The target is a DUF86 domain-containing protein from Bacillota, possibly a single domain of the full protein. Its binding site is a largely helical, hydrophobic surface with several charged side chains and two aromatic residues on the C-terminal loop.

Target sequence: MELAWIIEHGLQLSIQVVLDIGTHILAEEGIIVDEYSNIFGELAELGVLPEKFARDISGMSGFRNILVHEYGKVDMEKVADIMNHHLNDFRQYARYIVKYLGWSF

The starting design is a 67-residue minibinder that lays two helices across this site: SEEKLKEEIKETAKELKRQIKENREFLKNNPPSPDTIVVRLVRIVPIIDTAEELYKLIEELEKLEKN

Modelled complex:
Amino acid sequence: MELAWIIEHGLQLSIQVVLDIGTHILAEEGIIVDEYSNIFGELAELGVLPEKFARDISGMSGFRNILVHEYGKVDMEKVADIMNHHLNDFRQYARYIVKYLGWSF
Amino acid sequence: SEEKLKEEIKETAKELKRQIKENREFLKNNPPSPDTIVVRLVRIVPIIDTAEELYKLIEELEKLEKN
Repeated sequence: MELAWIIEHGLQLSIQVVLDIGTHILAEEGIIVDEYSNIFGELAELGVLPEKFARDISGMSGFRNILVHEYGKVDMEKVADIMNHHLNDFRQYARYIVKYLGWSF
Repeated sequence: SEEKLKEEIKETAKELKRQIKENREFLKNNPPSPDTIVVRLVRIVPIIDTAEELYKLIEELEKLEKN
């Protein structure tokens, strides 16, 4: 469905931003990760993310692969899972990163 | 009403498309750097919010059509 496709694109973009920012922060600290799945654990070691939160969102990199590989083949079960259980992960990630960087809101 | 709900879905979908397009253009033109990192991050929150709104509206419509 076209509406599911738009939602999926929004999730894809958001996941990519999360991963890119994590990689950037680690690189500024001299840490290079071999796999995207290691980003959140390394951020927790630096104190950027709480350890439990980092473990809870560790699967986010896997969602990127599903969304990138097949135009027109939206996995509706994965989309529904993210929409029902993981949206606040994006918001909370943003809050921790902003706090780490010293921004006030 | 069902008509109002369908119109809200159209408008919310249009807004999400707009947010995605603008954000992709921003990301393409502004690679991660100390100057752009916070802006890149905060721009995803409206996308998540609009996607959530759209998803909920679709669920509401599905409930009406089943009755």

All complexes described here are modeled, and the binding outcomes are predicted from them rather than measured.

The first candidate combines Ala13→Met, Ile20→Lys, Ile48→Leu and Tyr55→Ile in the binder. On helix 1, Ala13 grazes target Leu3 and Ile6, and Ile20 meets His9 and Gly10. On helix 2, Ile48 contacts target Ser14, Leu87 and Phe90, while Tyr55 covers Ile7, Ala80 and Met83 and hydrogen-bonds to Asn84. Under these replacements, predicted affinity moves sharply downward. The binder cannot be placed reliably, so the cause is unclear.

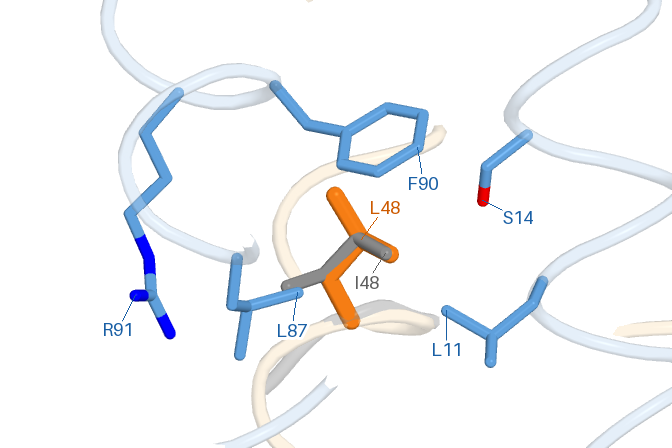
Ile48→Leu near target Ser14, Leu87 and Phe90, with the old side chain gray, the new one orange and target residues blue. Only one of the repeated predictions is pictured each time, with dashes for its possible hydrogen bonds; some don't hold up in repeat predictions, and the text doesn't count them.

Next come Ala13→Gln, Leu16→Phe, Arg40→Thr and Glu52→Arg. Leu16 rests on target Ile6 and Ile7, Arg40 skims Val17, Asp20 and Ile21, and Glu52 touches Leu87 and pairs with Arg91. This variant is predicted to bind far more loosely. The first three new side chains add packing, but the salt bridges to target Arg91 and Glu2 disappear. Placing arginine near Arg91 may contribute through repulsion.

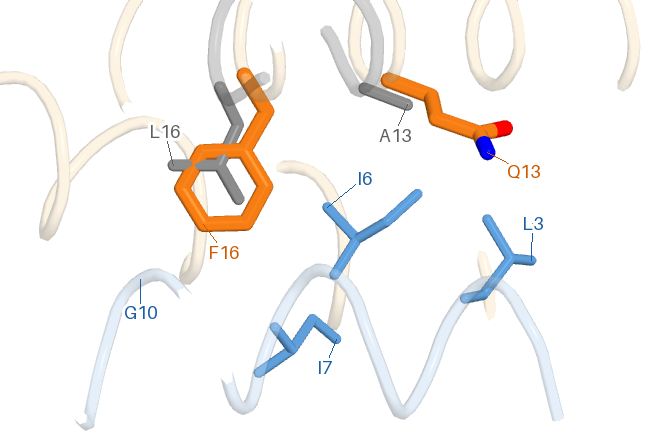
Leu16→Phe and Ala13→Gln beside target Leu3, Ile6, Ile7 and Gly10.

Pro32→Asp, Val38→Leu, Ile58→Leu and Glu59→Arg alter residues touching target His24, Trp103, Leu3 and, faintly, Asn84, respectively. As a variant of the running best, this is computed to be about equally effective. Leu38 shifts to target Leu101. In the binder's loop, Asp32 hydrogen-bonds to target His24 but approaches the like-charged Asp20, effects that may cancel.

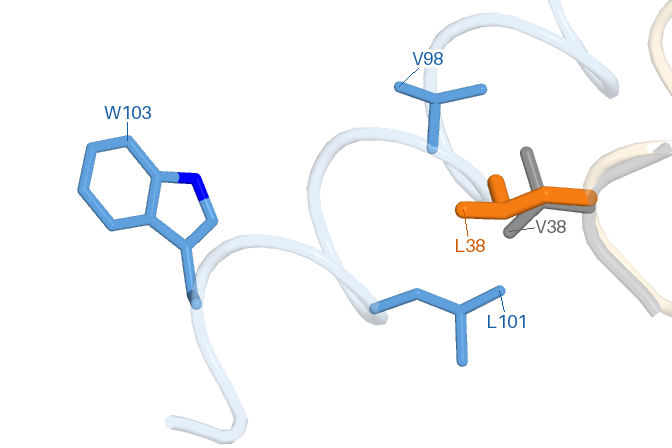
Val38→Leu among target Val98, Leu101 and Trp103.

Another candidate carries Lys17→Gln, Ile20→Trp, Val45→Pro and Glu52→Asp. Lys17 forms a salt bridge with target Glu2, and Val45 brushes Ala94. The modeled interface afterward is much less stable. Asp52 still pairs with target Arg91, but the Glu2 bridge is gone and Trp20 trades target Gly10 for Trp5. Proline may also distort helix 2, though these effects cannot be separated.

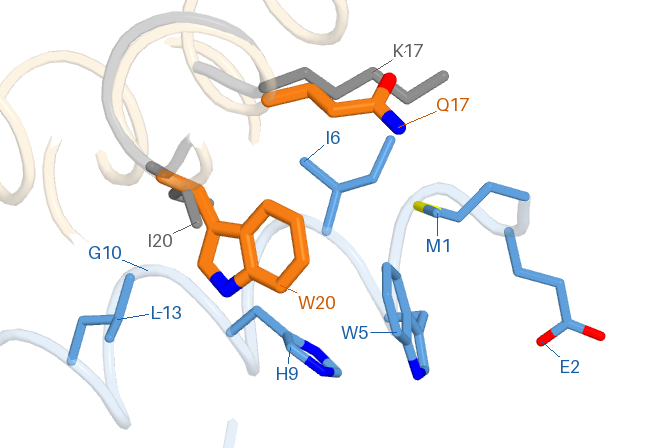
Ile20→Trp and Lys17→Gln near target Glu2, Trp5, His9 and Gly10.

Arg40→Gln, Ile48→Arg, Asp49→Glu and Leu54→Ala all lie on helix 2, where Asp49 pairs with target Arg91 and Leu54 touches Ile7. Binding is expected to decrease greatly relative to the running best. Arg48 reaches target Asp89 and the His86 backbone but leaves Ser14 and Leu87. Glu49 retains a bridge to target Arg91, while Glu52 loses its own. The new polar contacts may be poor compensation for hydrophobic packing.

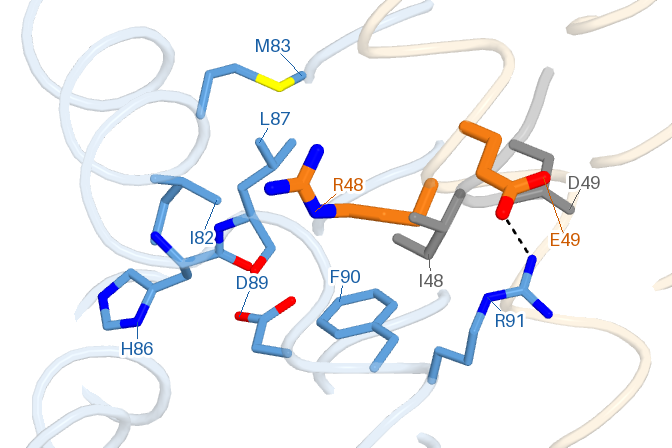
Ile48→Arg and Asp49→Glu with target His86, Asp89, Phe90 and Arg91.

Ile48→Ala alone shortens the side chain lying against target Ser14, Leu87 and Phe90. Under this replacement, predicted affinity falls steeply. Alanine only grazes target Leu87 and Arg91, which suggests that filling this hydrophobic patch is a major part of the interface.

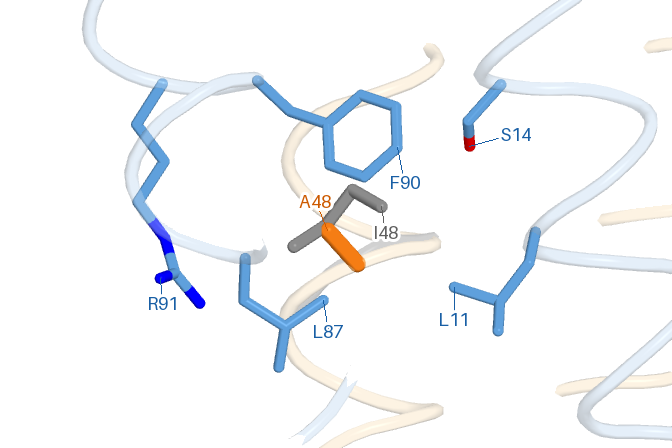
Ile48→Ala facing target Ser14, Leu87, Phe90 and Arg91.

One helical turn away, Ile44→Ala trims a residue that contacts target Ser14 and Val17. With this variant, the binder is predicted to hold the target more loosely. Alanine keeps Val17 but loses Ser14, probably leaving space unfilled, although the penalty is smaller than at position 48.

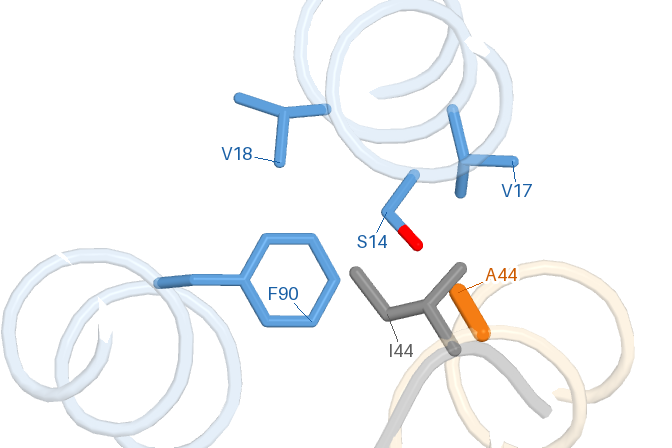
Ile44→Ala near target Ser14, Val17, Val18 and Phe90.

Arg24→Ala, Leu27→Ile, Val38→Ile and Val42→Ala come together. Arg24 and Leu27 share target Leu13, Leu27 also meets Val17, and the two valines touch Trp103 and Phe105. The candidate is modeled as roughly as good a binder as the running best. Packing thins at positions 24, 27 and 42, and Ile38 moves to target Leu101, so the original contacts seem to carry little weight.

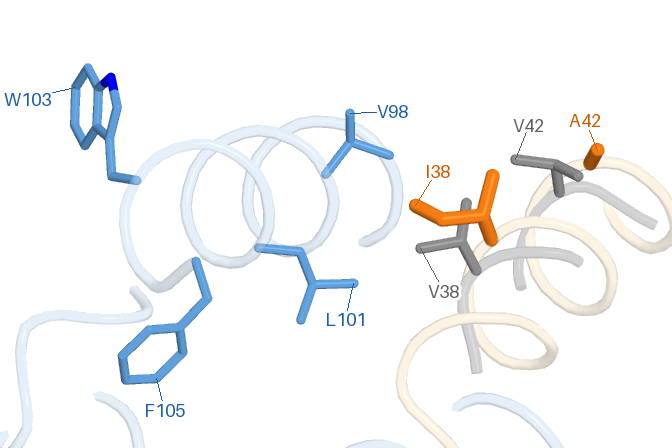
Val38→Ile and Val42→Ala beside target Leu101, Trp103 and Phe105.

The next set is Ile20→Met, Arg40→Tyr, Leu41→Asn and Ile58→Val. Binder Leu41 sits among target Ile21, Tyr93, Ala94 and Ile97. The resulting interface is predicted to be far less stable, and no dependable arrangement of the complex emerges. A polar amide would plausibly suit Leu41's nonpolar surroundings poorly, but that replacement is not tested alone.

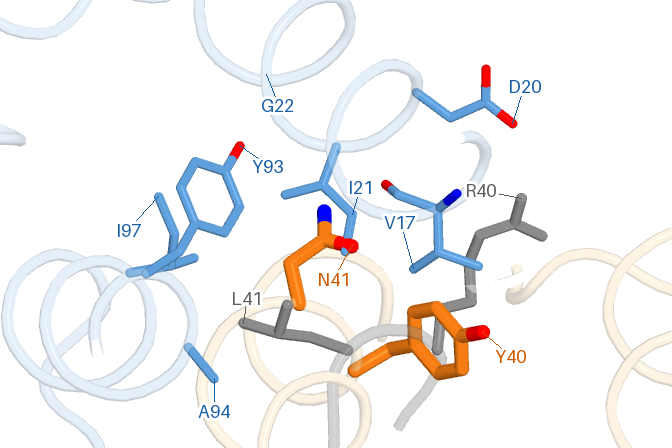
Leu41→Asn and Arg40→Tyr, overlaid on the earlier design's pose, near target Asp20, Ile21, Tyr93 and Ile97.

Glu52→Gln neutralizes a binder residue that touches target Leu87 and pairs with Arg91. Binding is expected to stay about level with the running best. Glutamine keeps the packing and hydrogen-bonds to Arg91, so a negative charge here appears dispensable.

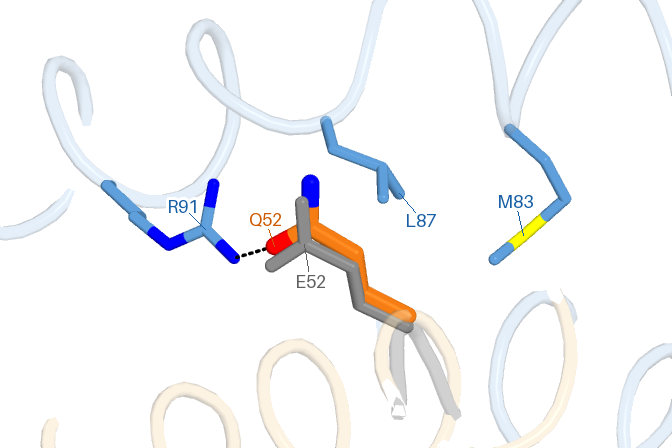
Glu52→Gln with target Met83, Leu87 and Arg91.

Ala13→Gly, Ile48→Phe, Glu52→Lys and Leu54→Phe revisit positions facing target Ile6, Phe90, Arg91 and Ile7, respectively. Under these replacements, computed affinity drops a long way. The binding geometry is too uncertain to show why. Crowding by the rings, repulsion from Arg91 and a helix loosened by glycine are all possible.

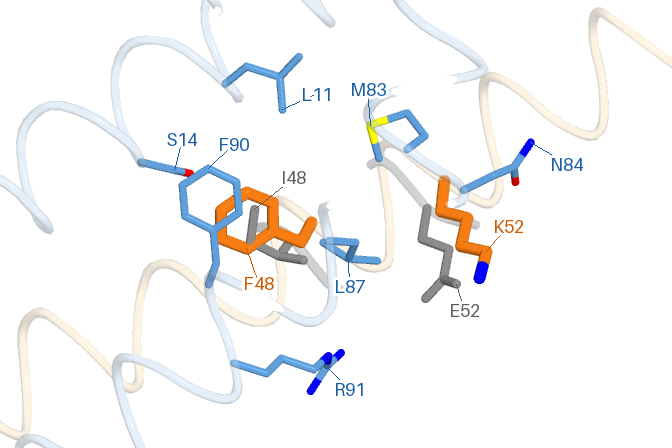
Ile48→Phe and Glu52→Lys near target Leu87, Phe90 and Arg91.

Ile20→Val removes one carbon from the side chain over target His9 and Gly10. This variant is predicted to bind much as before. Valine retains His9 and lets go of Gly10, apparently a minor contact for this position.

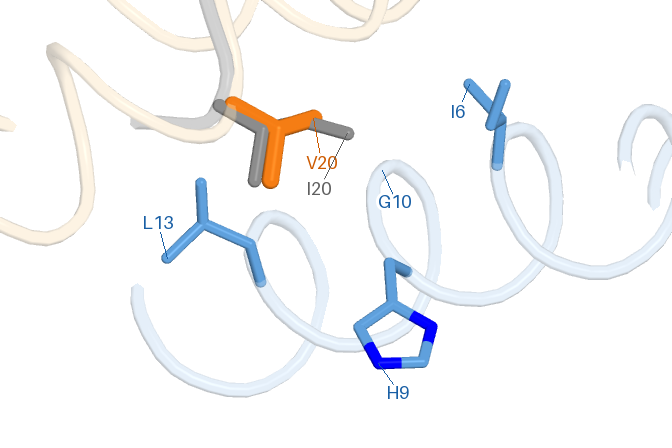
Ile20→Val beside target Ile6, His9, Gly10 and Leu13.

Val45→Lys puts a charge where valine only just reaches target Ala94. The candidate is predicted to be about as effective as the running best. Lysine makes no lasting target contact and can probably keep its charge in solvent.

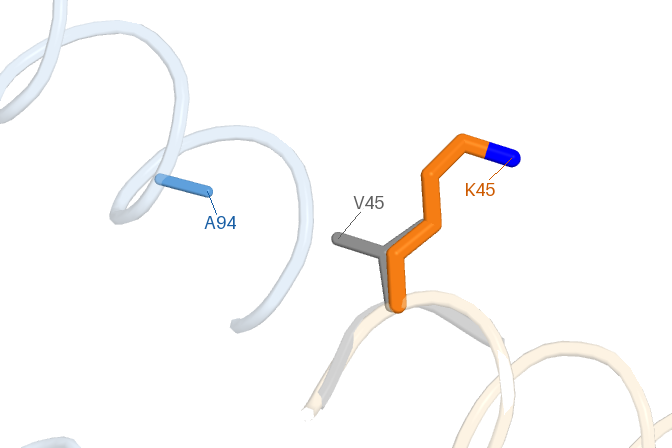
Val45→Lys near target Ala94.

Ile44→Met exchanges the branched residue on target Ser14 and Val17 for a longer, flexible one. The modeled interface is more stable, and this candidate succeeds the starting design as the running best. Methionine keeps both contacts and extends to target Phe90, while binder Arg40 settles against target Ile21. The extra reach likely fills hydrophobic space, outweighing contacts lost with target Ile25 and Tyr93.

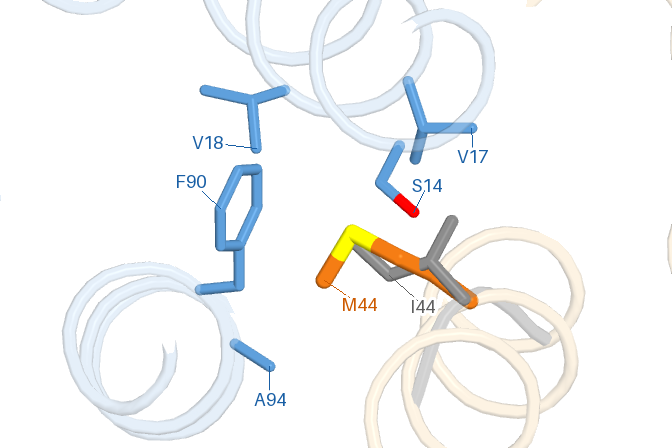
Ile44→Met among target Ser14, Val17 and Phe90.

With Met44 carried forward, Glu59→Pro changes a helix 2 residue in faint contact with target Asn84. Binding is expected to remain about level, and the replacement is not kept. Proline has no persistent target contact, though binder Leu54 and Tyr55 gain some packing. A position at the edge of the interface may tolerate the backbone strain.

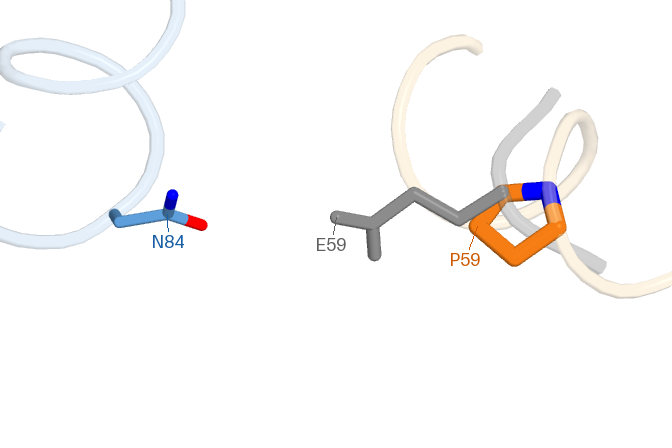
Glu59→Pro near target Asn84.

Pro34→Glu, Arg40→Gln, Val42→Lys and Tyr55→Trp are also made on the Met44 design. There, Pro34 grazes target His24, Arg40 pairs with target Asp20 and touches Ile21, Val42 has no stable partner, and Tyr55 covers target Ile7, Ala80 and Met83. Under these replacements, predicted affinity moves upward, giving a new running best. Trp55 keeps tyrosine's packing, adds target Met76 and hydrogen-bonds to Asn84. Binder Lys42 and Leu41 meet target Phe105, and the backbone of binder Pro32 hydrogen-bonds to target His24. These gains may outweigh the lost Asp20 bridge, but no single replacement can take the credit.

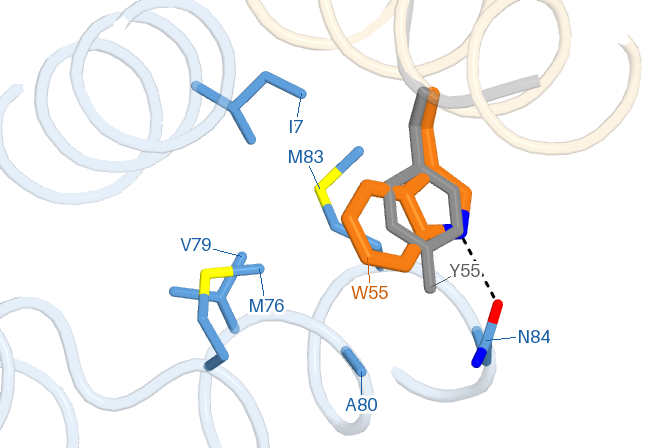
Tyr55→Trp with target Ile7, Met76, Ala80, Met83 and Asn84.

The best design overall carries Pro34→Glu, Arg40→Gln, Val42→Lys, Ile44→Met and Tyr55→Trp. Its interface is modeled with confidence, and it is predicted to bind far better than the starting design.

Final sequence: SEEKLKEEIKETAKELKRQIKENREFLKNNPPSEDTIVVQLKRMVPIIDTAEELWKLIEELEKLEKN

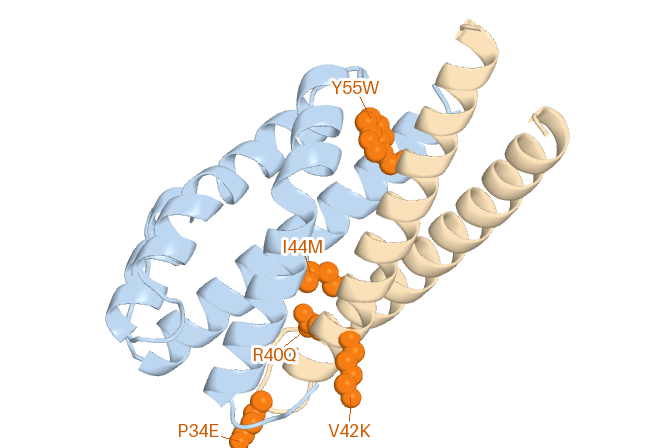
The final complex, with the target pale blue, the binder pale orange and side chains that differ from the start as orange spheres.

The predictions favor a binder whose second helix fills the hydrophobic surface around target Val17, Leu87 and Phe90. The clearest evidence supports isoleucine at binder position 48 and the long, flexible methionine at 44. Grouped replacements suggest, less firmly, keeping leucine at 41 and a large aromatic at 55. Facing target Arg91, position 52 accepts glutamate or glutamine, while valine at 20 and lysine at 45 are tolerated. The predictions argue against alanine at 44 or 48. Positive charge at 48 or 52 and a polar residue at 41 also look best avoided, although each appears only alongside other replacements.